Researcher: The target is 4-oxalocrotonate tautomerase from Clostridium.

Target sequence: MVTFVNIKVSKGTTNPDEMDRMMKATKELIIKVLGSSAVTNYFIIDELNPDGWGFDGISMTERNKMEQ

Starting minibinder: DAKNKKIVIDIEADDGTTIELVFDMKLSKDGKKISKFFASVKVNSEKVKVSTSTTKDPYKDKDDGKDYVKVTFTFNVDGKEVSVTQEFKLPEN

Structure prediction before any mutation:
Amino acid sequence: MVTFVNIKVSKGTTNPDEMDRMMKATKELIIKVLGSSAVTNYFIIDELNPDGWGFDGISMTERNKMEQ
Amino acid sequence: DAKNKKIVIDIEADDGTTIELVFDMKLSKDGKKISKFFASVKVNSEKVKVSTSTTKDPYKDKDDGKDYVKVTFTFNVDGKEVSVTQEFKLPEN
Repeated sequence: MVTFVNIKVSKGTTNPDEMDRMMKATKELIIKVLGSSAVTNYFIIDELNPDGWGFDGISMTERNKMEQ
Repeated sequence: DAKNKKIVIDIEADDGTTIELVFDMKLSKDGKKISKFFASVKVNSEKVKVSTSTTKDPYKDKDDGKDYVKVTFTFNVDGKEVSVTQEFKLPEN
């Protein structure tokens, strides 16, 4: 079984060590949920401009300003 | 800004199974504490009940000397309880 994993974060908020930890933890989850046959996992981490993603109609850039 | 972390993890298996994890964390103004967090899990596009826990105080990783927090997601899939722990680095300034 093959899985494809996409992880989205804002640019500048995640370092390579943190990315490695996220990928390892996510593989452990995949094995627990899908079983030991899910041994091949492709990872892509998208570092997104905070202007280019958000939630509830508010960009991550605008959200950060509101949380001051 | 590093004080607001949103992380979306989308998993798609070749059998068509999907899992999505969303973590949305806010740090305090000094960057030393989690002030707010939200987590959700979807399996095959349907929300499942999730429990989360976080470290109350940051800890220093002994390998890189940097400050981290852990967030653990716990949820049920087909009657089985599963947990995953993600580690997030705190801002250094």

Modeller: Every structure and outcome here is predicted, and none is measured.

Researcher: What happens with arginine in place of the binder's Leu21?

Modeller: The variant ranks about level with the starting design, which remains the incumbent. Leucine rests against target Leu29, and so does arginine, probably using the hydrocarbon part of its side chain.

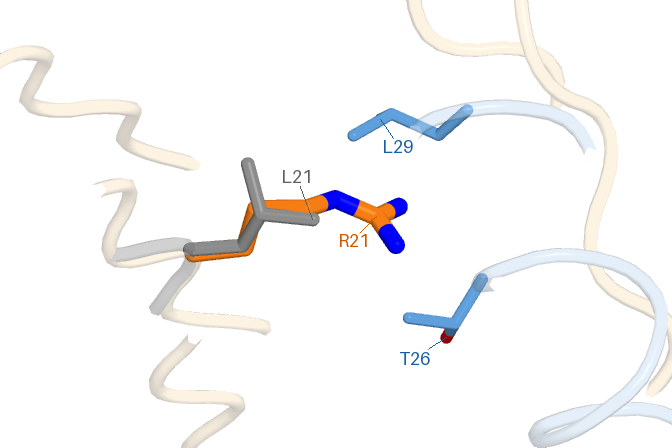
Arginine (orange) in place of binder Leu21 (gray), with target Thr26 and Leu29 in blue. The close-ups each come from a single predicted structure, whose polar contacts are dashed; the text goes by what most predictions agree on, which may be fewer bonds.

Researcher: And lysine in place of Asp24, also on the binder's second strand?

Modeller: Predicted affinity barely moves, so Asp24 stays. A salt bridge to target Arg63 gives way to packing against target Phe55, and the two may roughly offset each other.

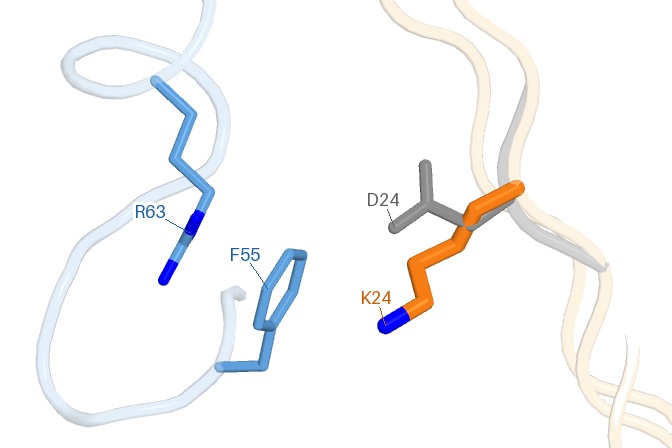
Lysine in place of binder Asp24, with target Phe55 and Arg63.

Researcher: What about methionine in place of Gln86, on the sixth strand?

Modeller: This variant ranks higher and becomes the incumbent. Glutamine touches target Met22 and hydrogen-bonds to Thr26, whereas methionine lies against Ala25 and Thr26 of the same helix. That face is largely nonpolar, so a flexible hydrophobic side chain plausibly suits it better than an amide, even without the hydrogen bond.

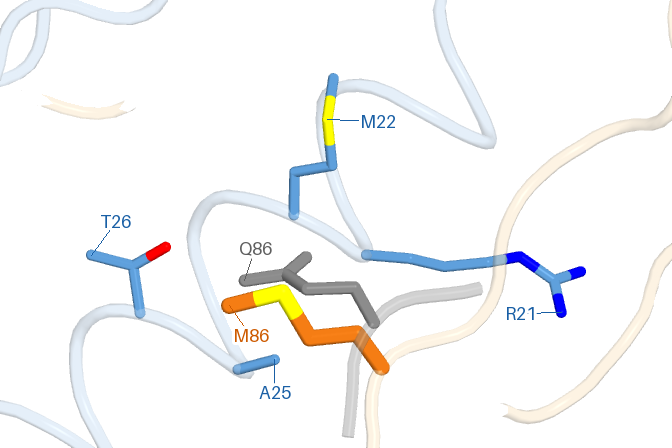
Methionine in place of binder Gln86, with target Arg21, Met22, Ala25 and Thr26.

Researcher: On that same strand, how does lysine in place of Val84 fare?

Modeller: It ranks about the same and is not kept. Lysine preserves valine's contacts with target Ala25 and Leu29 and adds a salt bridge to Glu28, while binder Ile19 loses touch with target Leu29. Charges give up some hydration to pair, which may limit the benefit.

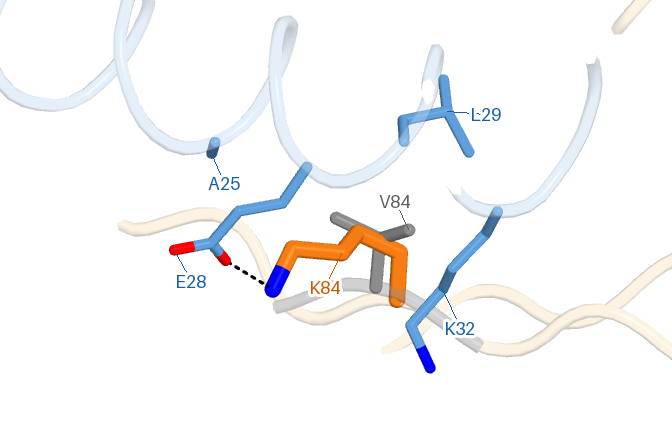
Lysine in place of binder Val84, with target Ala25, Glu28, Leu29 and Lys32.

Researcher: And tyrosine in place of the binder's Val82?

Modeller: Affinity is expected to hold steady, and valine stays. Both side chains meet target Lys32 and Val33, so the larger ring fits but finds no new partner.

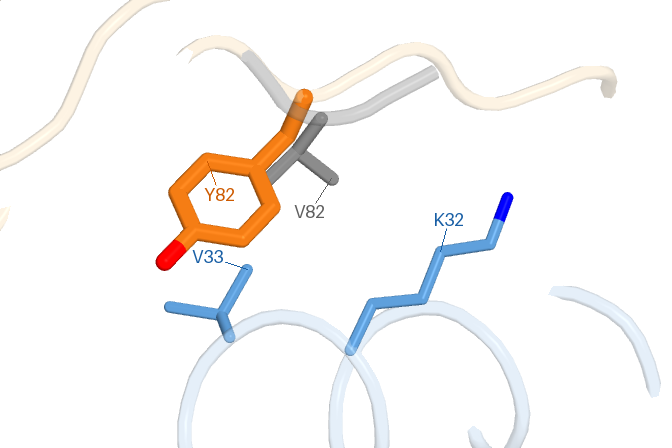
Tyrosine in place of binder Val82, with target Lys32 and Val33.

Researcher: What does lysine in place of binder Glu87 do?

Modeller: Predicted affinity decreases, so the incumbent keeps glutamate. Glu87 forms a salt bridge with target Arg21. Lysine still touches that arginine and makes a backbone hydrogen bond to it, but the bridge is gone. Putting a positive charge where the arginine had an acidic partner is the likely cost, though binder Lys6 and Val8 also lose contact with target Phe55.

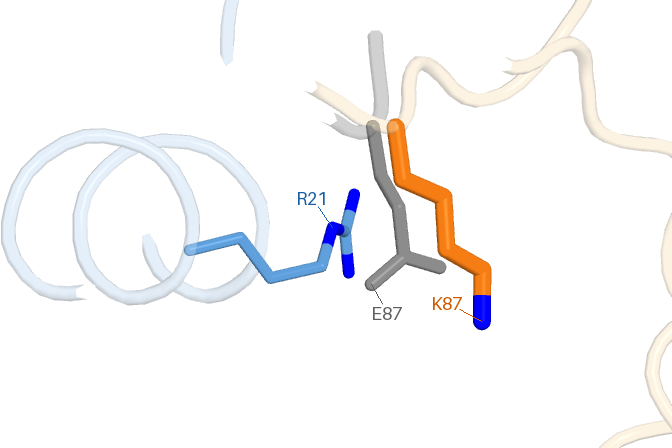
Lysine in place of binder Glu87, with target Arg21.

Researcher: Suppose the binder has methionine in place of Lys26, proline in place of Lys56 and phenylalanine in place of Lys89.

Modeller: Together they are expected to enhance affinity, and all three join the incumbent. Lys26 only grazes target Glu67 and Gln68, while methionine settles against Glu67. On the sixth strand, Phe89 retains lysine's contacts with target Thr14, Asn15 and Glu18, and also reaches Thr13. Loop position 56 has no lasting target contact either way. Fuller packing may explain the gain, but no single edit can take the credit.

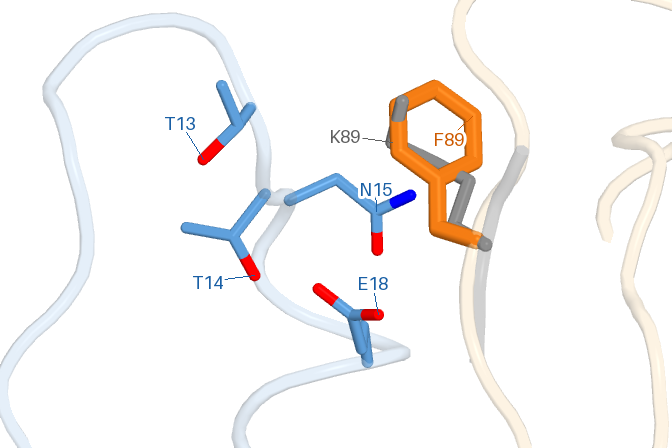
Phenylalanine in place of binder Lys89, with target Thr13, Thr14, Asn15 and Glu18.

Researcher: How about tyrosine in place of Ile9, lysine in place of Tyr68 and methionine in place of Phe75?

Modeller: That variant ranks lower and is dropped. On the binder's first strand, Tyr9 touches target Ile7 just as isoleucine does. On the fifth, Tyr68 lies against target Glu18 and Arg21, whereas lysine loses that packing and brings a like charge near Arg21. Binder Met75 keeps the ring's contact with target Leu29 but misses Val33. Repulsion and thinner packing are both plausible causes, and the edits cannot be separated.

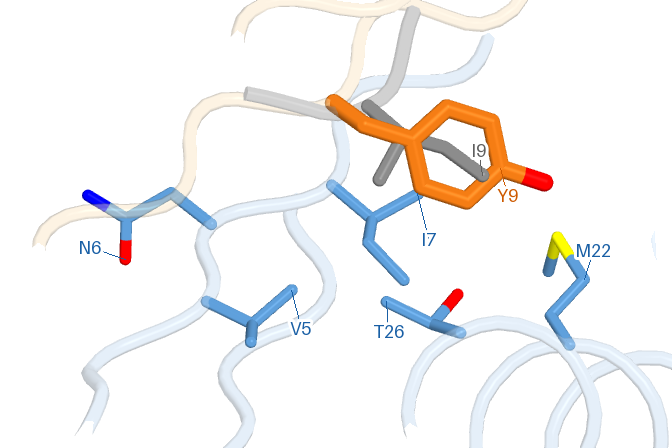
Tyrosine in place of binder Ile9, with target Val5, Asn6, Ile7, Met22 and Thr26.

Researcher: Near the binder's N-terminus, what comes of serine in place of Asp1 and valine in place of Asn4?

Modeller: Predicted affinity increases, and the pair is carried forward. Asn4 hydrogen-bonds to target Asn64 and the backbone of Arg63. Valine instead leans on target Arg63 and Glu67, while its backbone and that of binder Lys3 bond to Asn64. Ser1 just brushes target Gln68, where aspartate has no steady contact. Valine may suit the hydrocarbon stems of those charged helix residues, although removing the aspartate could matter too.

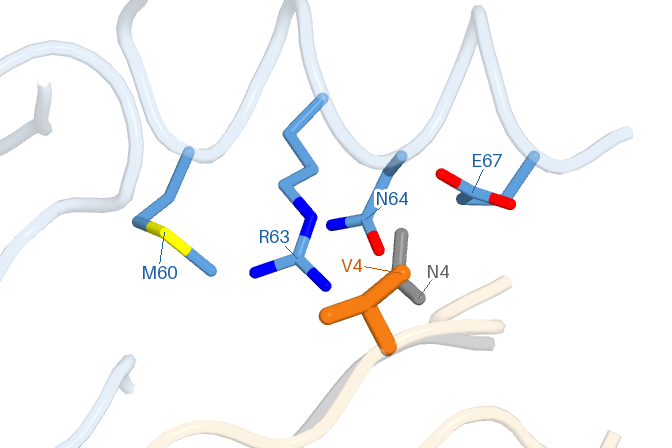
Valine in place of binder Asn4, with target Met60, Arg63, Asn64 and Glu67.

Researcher: What if the binder takes serine in place of Asp64, lysine in place of Val84 and aspartate in place of Glu87?

Modeller: The ranking hardly shifts, and none is adopted. Serine gives up a salt bridge to target Arg21 but also removes a like charge near target Asp17. Lys84 again pairs with target Glu28, and Asp87 preserves the bridge to Arg21. That fits the idea that charge matters more than length at position 87.

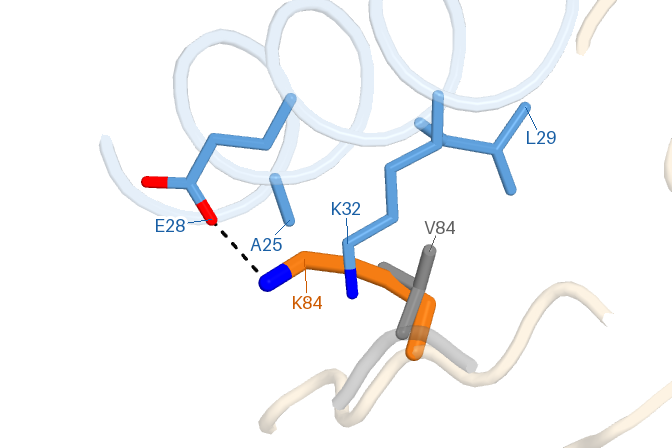
Lysine in place of binder Val84, with target Ala25, Glu28, Leu29 and Lys32.

Researcher: And leucine in place of binder Lys6, with lysine in place of Glu92?

Modeller: This ranks alongside the incumbent, which stands. Lys6 touches target Phe55 and Met60 and sits near the positive Arg63. Leucine removes that like charge and keeps Met60, but trades Phe55 for target Trp53, perhaps an even exchange. Loop position 92 makes no steady target contact with either residue.

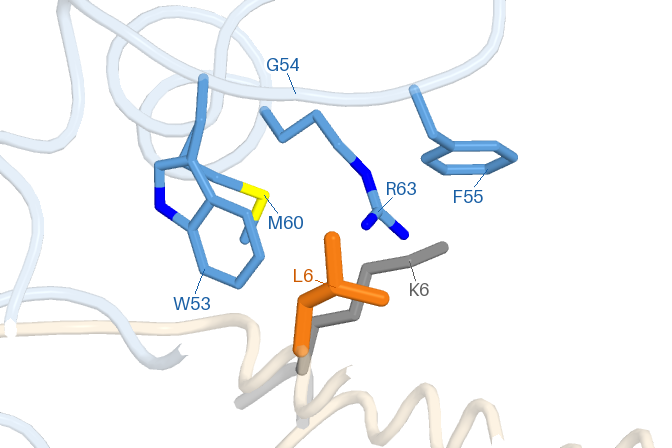
Leucine in place of binder Lys6, with target Trp53, Gly54, Phe55, Met60 and Arg63.

Researcher: What about valine in place of the binder's Met26?

Modeller: Predicted affinity is essentially unchanged, so methionine remains. Either residue rests on target Glu67, suggesting that a shorter nonpolar side chain is enough. Binder Lys36 gains a salt bridge to that glutamate without evident benefit.

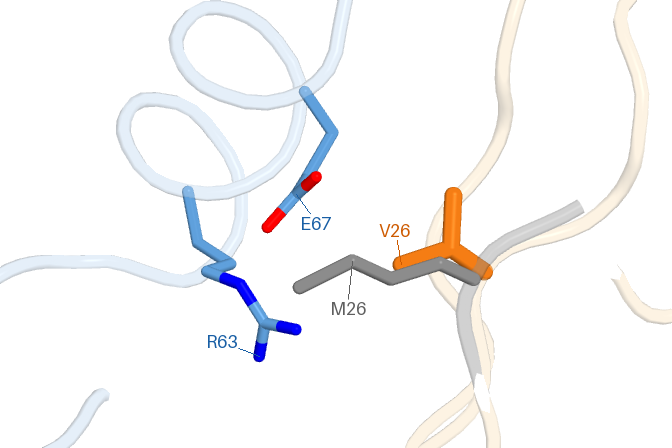
Valine in place of binder Met26, with target Arg63 and Glu67.

Researcher: How does glycine in place of binder Ala2 compare?

Modeller: It ranks about equally, and alanine is retained. Alanine only skims target Thr13 and Asn64, while glycine makes a backbone-to-backbone hydrogen bond with target Glu67. Binder Lys3 loses its bond to target Asn64, possibly cancelling the gain.

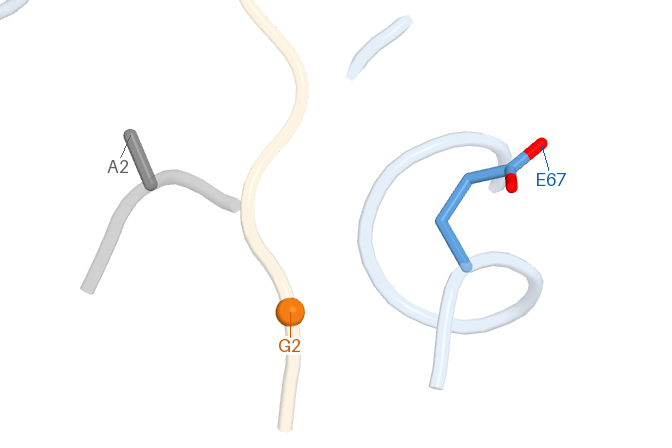
Glycine in place of binder Ala2, with target Glu67 and the old binder overlaid on the new pose.

Researcher: Consider a binder with methionine in place of Ile7, tyrosine in place of Glu12 and tyrosine in place of Phe88.

Modeller: The combination is expected to reduce affinity and is set aside. Met7 keeps isoleucine's contacts with target Val9 and Met22 and adds the target's Ile7. Tyr12 retains the backbone pairing with target Phe4 and also packs against it. Phe88 scarcely reaches target Glu18, while Tyr88 meets Met22. These added contacts do not explain the decline. Losses elsewhere might contribute: binder Lys3 no longer bonds to target Asn64, and binder Lys5 and Lys6 lose packing with target Thr13 and Phe55, respectively.

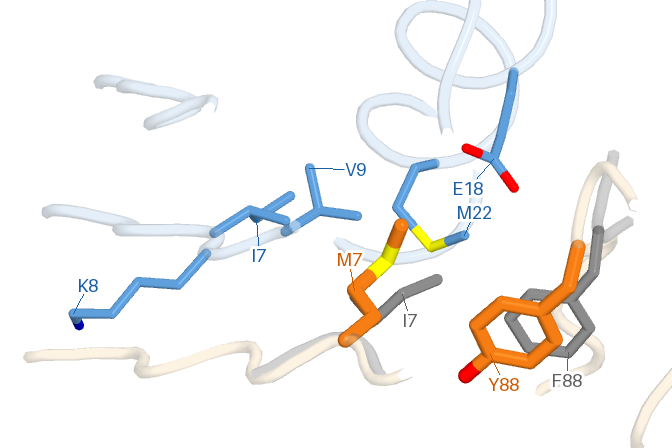
Methionine in place of binder Ile7 and tyrosine in place of Phe88, with target Ile7, Lys8, Val9, Glu18 and Met22.

Researcher: And asparagine in place of binder Glu12, on its own?

Modeller: No real change in affinity is predicted, so glutamate stays. Both residues pair with target Phe4 through the backbone, which presumably makes this side-chain swap unimportant.

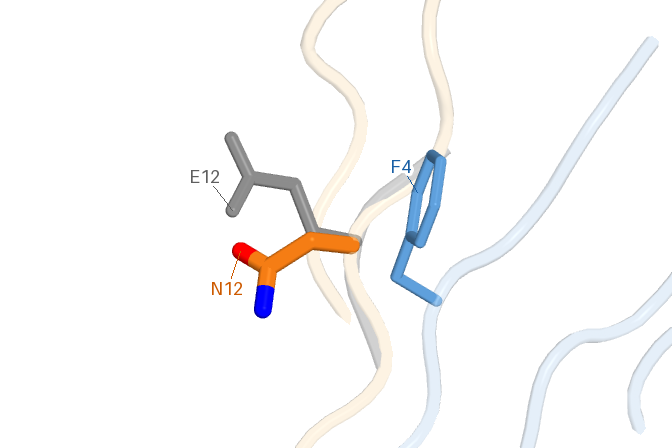
Asparagine in place of binder Glu12, with target Phe4.

Researcher: What about leucine in place of binder Lys6, now with leucine in place of Ile34?

Modeller: The variant ranks level with the incumbent, and neither edit is kept. Leu6 again holds target Met60, swaps Phe55 for Trp53 and removes the charge near Arg63. Binder loop position 34 has no stable target contact before or after. The repeat suggests that leucine offers little net advantage at position 6.

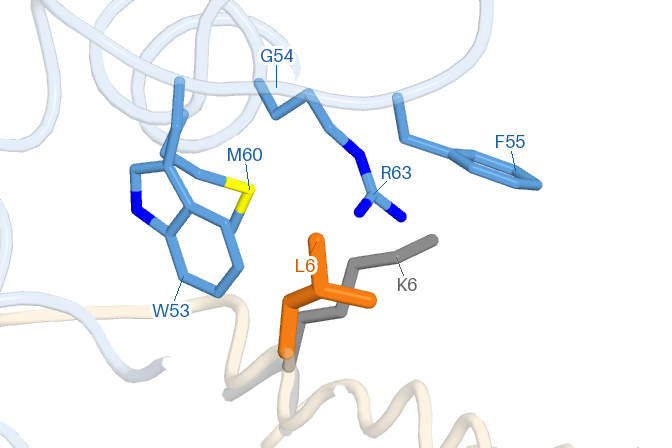
Leucine in place of binder Lys6, with target Trp53, Gly54, Phe55, Met60 and Arg63.

Researcher: What happens when valine in place of Met26 is combined with lysine in place of Val84?

Modeller: Predicted affinity stays about where it is, and the incumbent holds. Binder Val26 keeps the contact with target Glu67, and Lys84 adds its bridge to target Glu28 as binder Ile19 again loses target Leu29. Each edit is neutral alone, and pairing them reveals no hidden benefit.

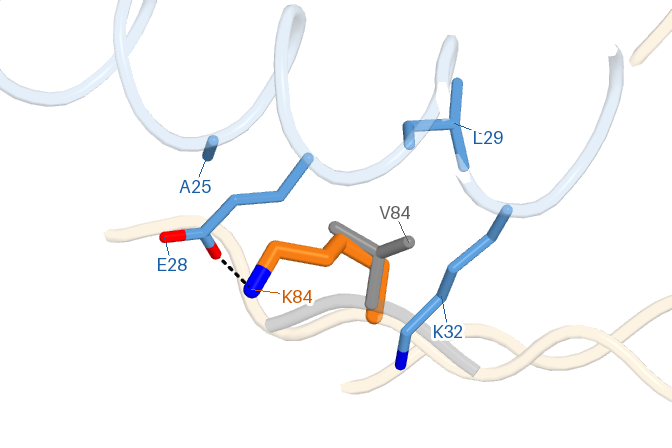
Lysine in place of binder Val84, with target Ala25, Glu28, Leu29 and Lys32.

Researcher: Which design is best overall?

Modeller: The incumbent, which ranks far higher than the start and has a confidently predicted interface. It carries serine in place of Asp1, valine in place of Asn4, methionine in place of both Lys26 and Gln86, proline in place of Lys56 and phenylalanine in place of Lys89.

Final sequence: SAKVKKIVIDIEADDGTTIELVFDMMLSKDGKKISKFFASVKVNSEKVKVSTSTTPDPYKDKDDGKDYVKVTFTFNVDGKEVSVTMEFFLPEN

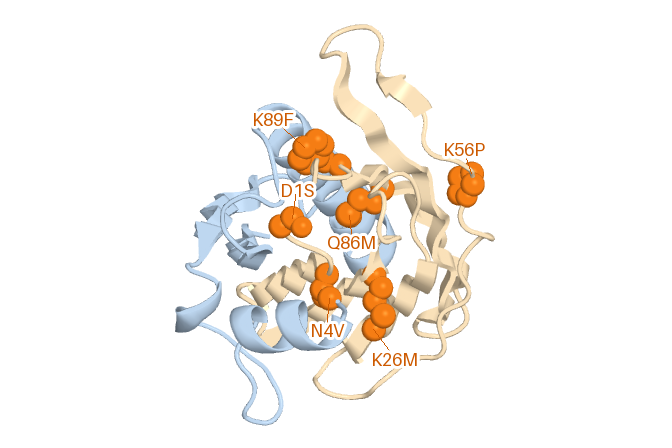
The final complex, with the target pale blue, the binder pale orange and side chains that differ from the start as orange spheres.

Researcher: So what does this target want from a binder?

Modeller: The predictions favor a first strand that pairs with the target's own, joining the backbones of binder positions 8, 10, 12 and 14 to target Lys8, Asn6, Phe4 and Val2. Binder Ile7, Ile9 and Ile11 supply nonpolar packing alongside, while Ile19, Phe75, Val77, Val82 and Val84 cover the target helix around Leu29 and Val33.

The clearest single preference is methionine over glutamine at binder position 86, facing target Ala25. Hydrophobic side chains at 4, 26 and 89 are also favored, though that evidence comes from grouped edits. Position 87 does best with an acid facing target Arg21.

The predictions argue against positive charge near that arginine. More tentatively, they discourage reshaping binder Ile7 and Ile9 or removing the rings at 68 and 75, edits seen only in combinations that rank lower. Extra contacts alone are a poor guide, since a salt bridge to target Glu28 repeatedly leaves predicted affinity unchanged.